# Fitting a minibinder to a feather star globin

A tyrosine, with its broad ring and polar tip, sits next to a histidine on one helix of our target. That target is a neuroglobin-like protein from Comatulida, the feather stars, and the sequence may cover just one domain.

Target: MTLPTPEEKNLVQTSWKCLVDRDALGSTGVCMFSRLFTQHPEFLGLFPFGDLGLPMEELKIHSKFVYHANSVIKMVGVAVNGLDDVAPMAKKLESLGKRHKKYKAKPEYFEAVGEALIFALCEAVGETFDEKHKAAWGVVFAVVVATMKKGLQSAN

Starting minibinder, 68 residues: QEEENLTKDEKELYLLDRYMELFVELKEKYGGSLSDKKERLFEVLKEAEEKGLSVDEAVAKMQAIVDE

Predicted structure:
């Protein structure tokens, strides 16, 4: 597991600030979830909105879907805001991973979430979100996932 | 064992985590389709945000719905 370099942290922090300044966090979260469940419809059953039987265009404006998408993007913000003080953030993420075992979430789910997140960031930021940004976000998300997987596995 | 200085966003994520756990419990107990309790569970999350319920208060409300 590789920690982000100062350049990688800066790329993540500035692209995140771009979304905050545009008031685009909510739409980014919805985009991320839409991507995730379009690519991996088998994960819908993990969520309370997964049995509504709605087509994606209706689901993505449904209040439960929007609430969960907003909450996940806020968690991304907690991770980004914690890049300068990783140890407390890692404890929070490890604890979150332990609780995810109770939902019967599988470790491979996190990799699919990461792909969907990077897709949504690329869509929201636009052409300035280049390969360096994707790589930097990949490093940060890999730390998040490894930390959550550690918590998930320590619960046996 | 842990002292929690939770920000607003961290509190919300903790509540979502407990809601998801209780949703799974609700599905196992009641079979999971179109349950009034599923909607009421989600409404507690909205209430906690709108009225600033403590984490303990919101979790207790959600647990009570599951235990009915």
């Amino acid at each position: 597991m590789t920690l982000p370099t100062p350049e990688e942290k800066n790329l993540v922090q500035t692209s995140w600030k771009c979304l905050v300044d545009r008031d685009a966090l909510g739409s980014t979260g919805v985009c991320m979830f839409s991507r995730l469940f379009t690519q991996h419809p088998e994960f819908l059953g993990l969520f309370p909105f997964g049995d509504l039987g709605l087509p994606m265009e209706e689901l993505k404006i449904h209040s439960k879907f929007v609430y969960h998408a907003n909450s996940v993007i806020k968690m991304v913000g907690v991770a980004v805001n914690g890049l300068d003080d990783v140890a407390p953030m890692a404890k929070k993420l490890e604890s979150l991973g332990k609780r995810h075992k109770k939902y019967k979430a599988k470790p491979e789910y996190f990799e699919a979430v990461g792909e969907a997140l990077i897709f949504a960031l690329c869509e929201a930021v636009g052409e300035t979100f280049d390969e360096k940004h994707k790589a930097a976000w990949g490093v940060v998300f890999a730390v998040v996932v490894a930390t959550m997987k550690k918590g998930l596995q320590s619960a046996n | 064992q842990e002292e929690e200085n939770l920000t607003k966003d961290e509190k919300e994520l903790y509540l979502l985590d407990r809601y998801m756990e209780l949703f799974v419990e609700l599905k196992e107990k009641y079979g999971g389709s179109l349950s009034d309790k599923k909607e009421r569970l989600f409404e507690v999350l909205k209430e906690a945000e709108e009225k600033g319920l403590s984490v303990d208060e919101a979790v207790a409300k959600m647990q009570a719905i599951v235990d009915e």

Nothing here has been assayed: all structures and effects on binding are a model's predictions. Every substitution is in the binder, and each variant is compared with the parent sequence, the best design so far.

## M20→A/K38→A

M20 on the first helix and K38 on the second both shrink to alanine. The starting binder has no reliable placement, so neither has known partners. Against the parent sequence, predicted binding is weaker. The variant is also unplaced, leaving the cause open.

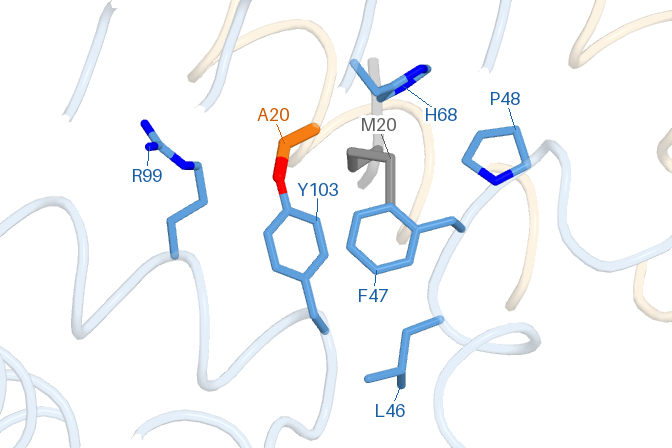
M20→A near target F47, P48, H68 and Y103, with the old side chain gray, the new one orange and target residues blue. Each close-up shows one of several predicted models, with close polar atoms joined by dashes; some don't hold up in repeat predictions, and the text doesn't count them.

## F42→Y

This substitution adds a hydroxyl to a second-helix ring whose contacts are unknown. According to the model, it decreases binding. Without a dependable pose, we cannot tell why.

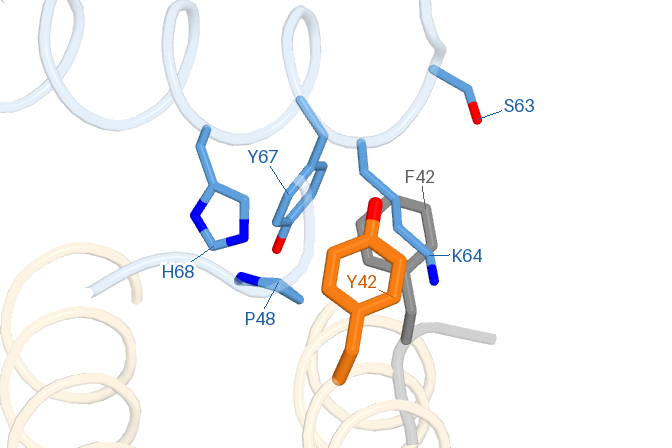
F42→Y with target S63, K64, Y67 and H68.

## G32→N/F42→L

A loop glycine gains a side chain and F42 loses its ring, neither having established contacts. The variant is predicted to lose affinity, and its position remains uncertain. Glycine often eases tight turns, but either substitution could be responsible.

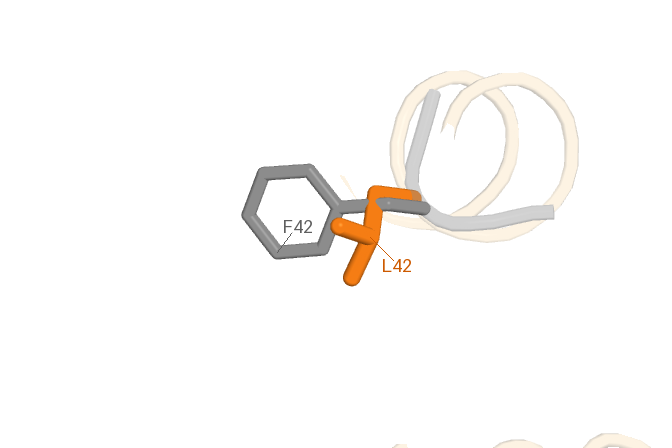
F42→L, with the old binder overlaid on the new pose and no target residue close enough to draw.

## Y19→F/E39→L

Y19 on the first helix sheds its hydroxyl, while E39 on the second sheds its charge. Their partners are unknown. Grafting both onto the parent sequence loosens its modelled grip. The greasier variant finds no clear pose to explain this.

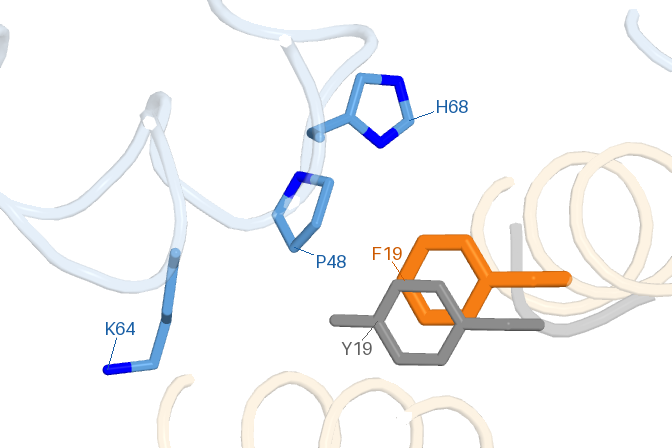
Y19→F with target P48, K64 and H68.

## E39→W

Here E39 alone, still without assigned contacts, becomes a bulky aromatic. The computed verdict on binding is unfavorable, and the placement stays unresolved. Both variants that make this position hydrophobic fare worse, so its charge may be useful.

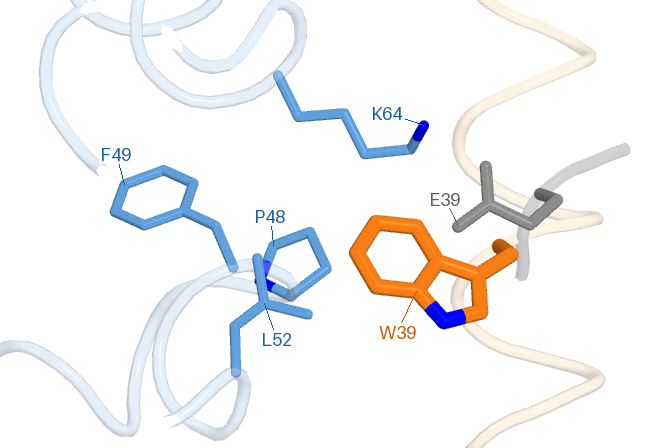
E39→W with target P48, F49, L52 and K64.

## D17→I/M20→V

Two first-helix residues without known partners become branched hydrophobics. The model suggests that affinity stays about where it was. There is still no trustworthy pose, and the parent sequence stands.

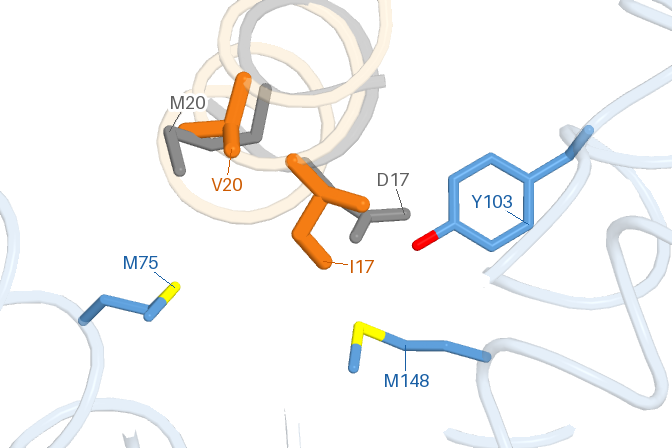
D17→I/M20→V, with the old binder overlaid on the new pose, beside target M75, Y103 and M148.

## L13→Y

L13, another first-helix residue with no established contacts, becomes tyrosine. Compared with the parent sequence, predicted binding is far stronger.

The binder now has a defined pose, with Y13 nestled against the target's V72, M75 and L96. The larger ring plausibly fills this hydrophobic patch better than leucine can, anchoring the helix. Y13 is carried forward.

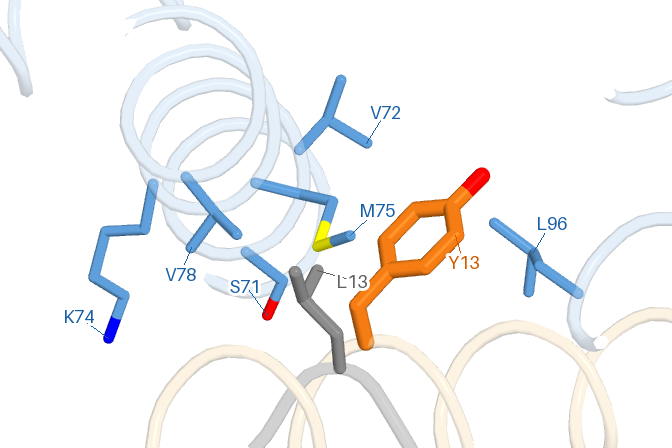
L13→Y among target S71, V72, M75 and L96.

## E12→I/K38→F

First-helix E12 lies against the target's Y67 and S71, hydrogen-bonds to S71 and forms a salt bridge with K74. Binder K38 rests on target P48, hydrogen-bonds to its backbone and pairs with D51. In the model, replacing both reduces binding.

I12 only grazes Y67 and S71, and F38 finds no lasting partner. Elsewhere, binder K27 pairs with target D51 and binder E49 hydrogen-bonds to Y67, apparently without making up the loss. Removing polar bonds is the likely cost, though the blame cannot be divided.

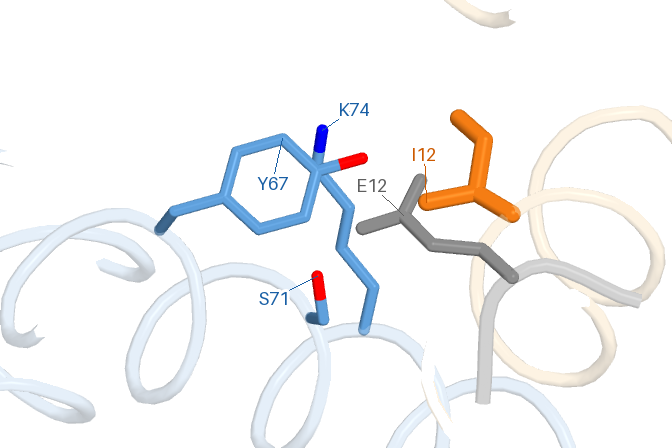
E12→I with target Y67, S71 and K74.

## S35→R

S35, on the second helix, has no steady contact with the target. Its arginine variant loses predicted affinity. R35 finds no partner either, so the contacts offer no explanation.

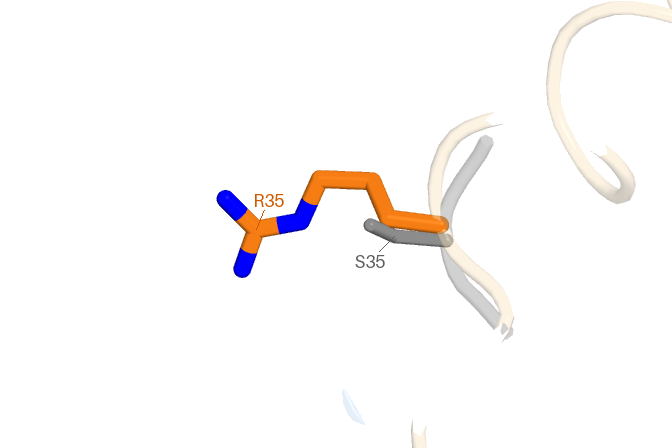
S35→R, with no target residue near enough to show.

## E12→R

This substitution reverses the charge of E12, which touches the target's Y67 and S71 and pairs with K74. Grafting it onto the parent sequence improves the computed grip.

R12 gives up the salt bridge but keeps the hydrogen bond to S71, and lies along Y67, S71 and K74. Binder Y14 also gains a hydrogen bond to target R99. Reach and hydrogen bonding seem to matter more here than opposite charge, which would fit the short, nonpolar isoleucine's poor contact too. R12 joins the parent sequence.

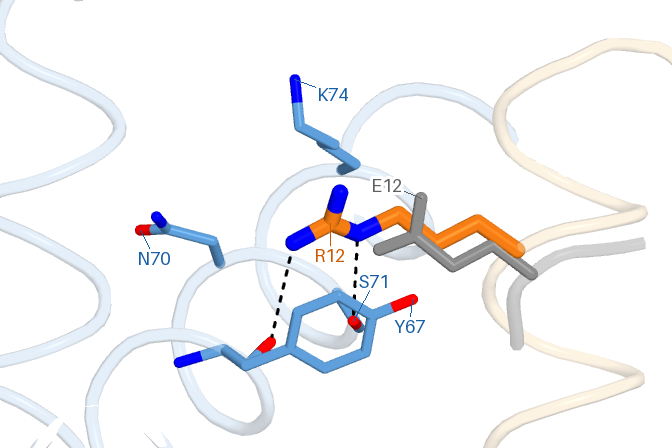
E12→R with target Y67, N70, S71 and K74.

## D17→E/V24→F

D17 sits against the target's R99 and Y103, forming a salt bridge with the arginine and a hydrogen bond with the tyrosine. V24, farther along the first helix, also touches Y103. For the pair of substitutions, the predicted effect on binding is favorable.

The longer E17 keeps the R99 bridge and hydrogen-bonds to target H100 instead. F24 settles onto L46, F47 and P48, a nonpolar stretch well suited to a ring.

Neighbors shift too. Binder Y13 adds contact with S71, F23 moves from F47 to D51, and R18 approaches the like-charged R99. Binder Y14 loses its bond to R99, and E21 leaves K102. Neither substitution can be credited alone, and both are kept.

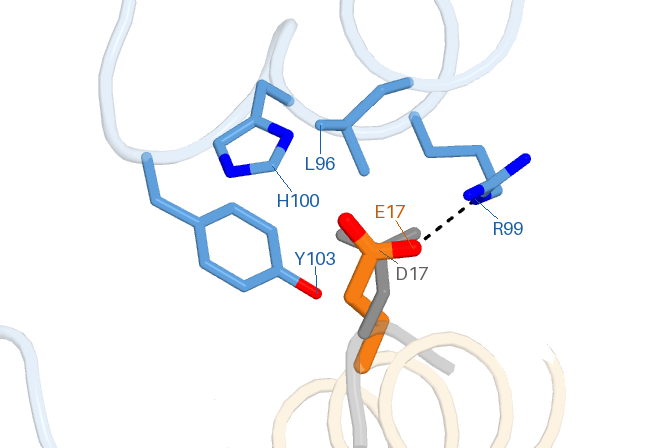
D17→E with target L96, R99, H100 and Y103.

## E39→D/K46→L

Binder E39 forms a salt bridge with target K64, while K46, on the same helix, makes no persistent contact. The model suggests that this variant leaves affinity roughly unchanged.

The shorter D39 still reaches K64, so the charge may matter more than the length. L46 touches target Y67 without an evident net benefit. Neither is adopted.

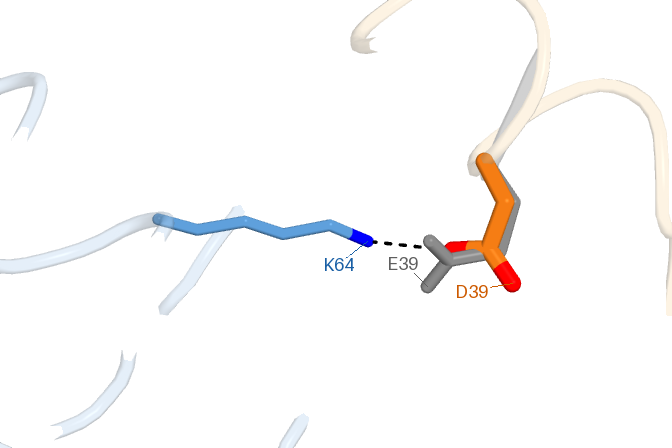
E39→D with target K64.

## S35→R in the current parent sequence

S35 still has no steady partner when it becomes arginine in this background. Predicted binding, set against the parent sequence, is far weaker.

R35 makes no stable contact, but on the other helix E17 loses its bridge to target R99, and R18 moves away from R99. The effect looks indirect, perhaps a disturbance of the binder's own shape, though the contacts do not establish that.

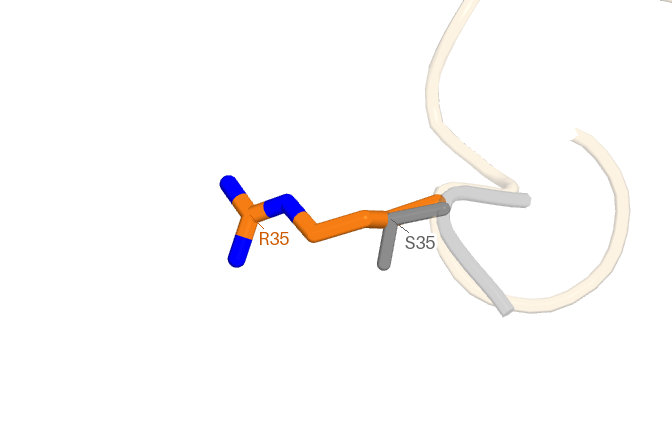
S35→R, with no target residue in drawing range.

## R18→V

First-helix R18 sits near the target's R99, a potentially repulsive pairing. According to the model, valine leaves binding essentially unaffected.

V18 has no regular contact, and binder E17 loses its bonds to R99 and H100. Relieved repulsion may offset those losses, or none of these interactions may count for much. R18 stays.

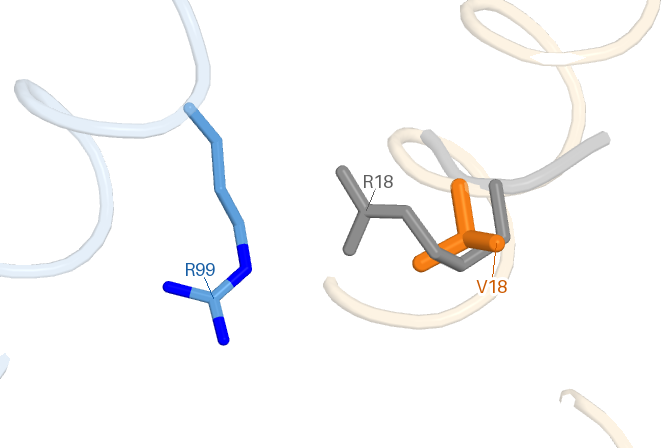
R18→V with target R99.

## L45→I

L45, on the second helix, leans on the target's Y67. The isoleucine variant is expected to lose affinity.

I45 still touches Y67, and binder E49 gains a hydrogen bond to it. However, binder Y13 slips off V72, and R12 comes close to the like charge of K74. Branching nearer the backbone may nudge the binder out of its fit.

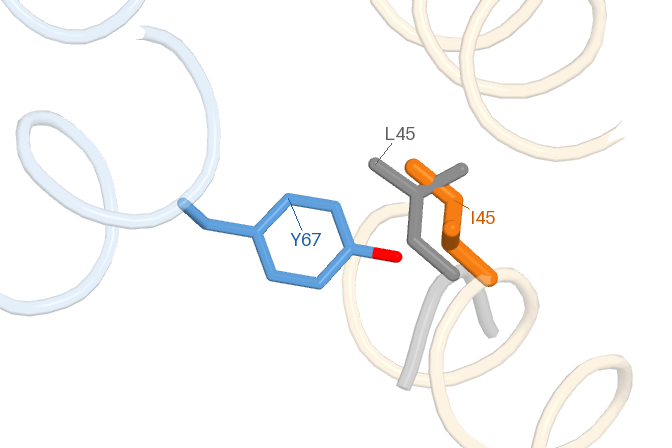
L45→I with target Y67.

## K38→Y

In the present parent sequence, K38 only brushes the target's D51. Grafting in tyrosine leaves the modelled grip about the same.

Y38 has no lasting partner. Binder F42 picks up target S63, while F23 and K27 stop resting against D51. Position 38 appears peripheral in this pose, and the substitution is not kept.

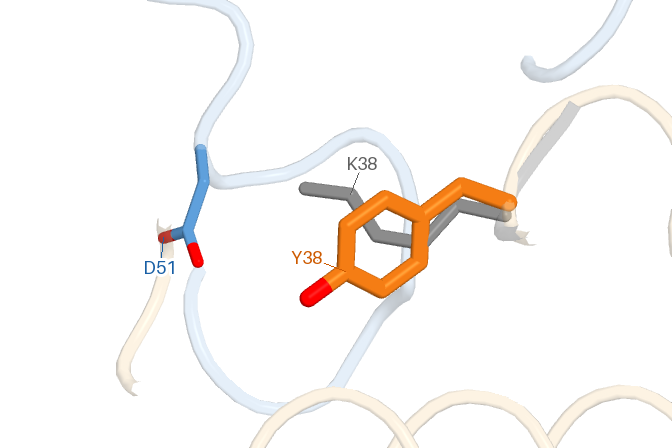
K38→Y with target D51.

## E4→W/L16→Q

E4, in a loop near the binder's N-terminus, has no steady contact. First-helix L16 lies against the rings of target Y67 and H68. The computed verdict on this pair is unfavorable.

W4 merely skims R99. Q16 keeps both ring contacts, adds S71 and hydrogen-bonds to H68, but binder Y13 loses S71 and E17 loses its bonds to R99 and H100. A polar amide may suit this spot less well than leucine, although W4 could share the blame.

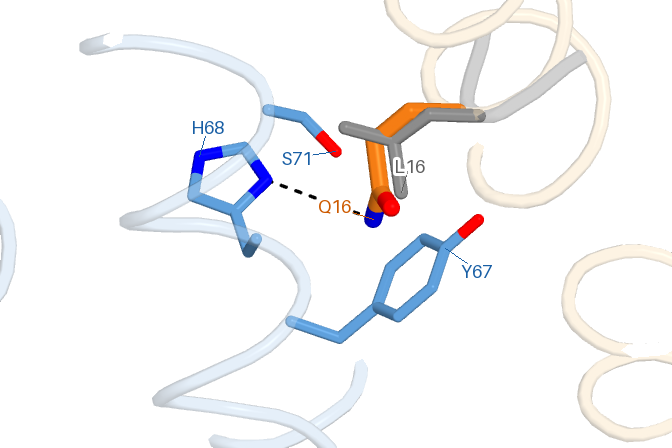
L16→Q with target Y67, H68 and S71.

## The final design: E12→R/L13→Y/D17→E/V24→F

The best design overall has a confidently modelled interface and is predicted to bind far better than the start.

Final sequence: QEEENLTKDEKRYYLLERYMELFFELKEKYGGSLSDKKERLFEVLKEAEEKGLSVDEAVAKMQAIVDE

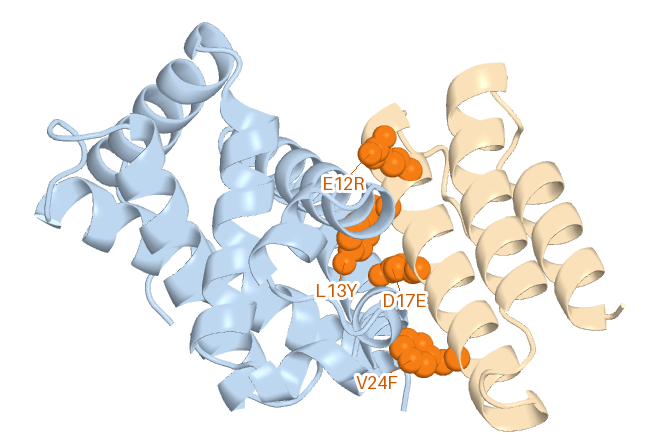
The final complex, with the target pale blue, the binder pale orange and side chains that differ from the start as orange spheres.

## What this target wants

The predictions favor a binder whose first helix carries most of the interface. The clearest preference is for tyrosine at position 13, which in the final model lies against the target's S71, V72, M75 and L96 and hydrogen-bonds to H100. Position 12 suits a long, polar side chain: arginine bonds to S71 and the backbone of Y67. Glutamate at 17, facing R99 and H100, is favored jointly with phenylalanine at 24, facing L46, F47 and P48.

Nonpolar contacts fill out the modelled face. Binder L16, F42 and L45 gather around target Y67, while M20 touches F47, P48, H68 and Y103. Salt bridges link binder E10 to target K92, K27 to D51, and position 39, where either acid appears acceptable, to K64.

The predictions argue against arginine at 35, isoleucine at 45 and tryptophan at 39, and, from the unplaced start, tyrosine at 42. They also disfavor making 12 and 38 hydrophobic together, and pairing glutamine at 16 with tryptophan at 4. On this target, an added contact is no guarantee of better predicted binding, and even a position without contacts can carry a large cost.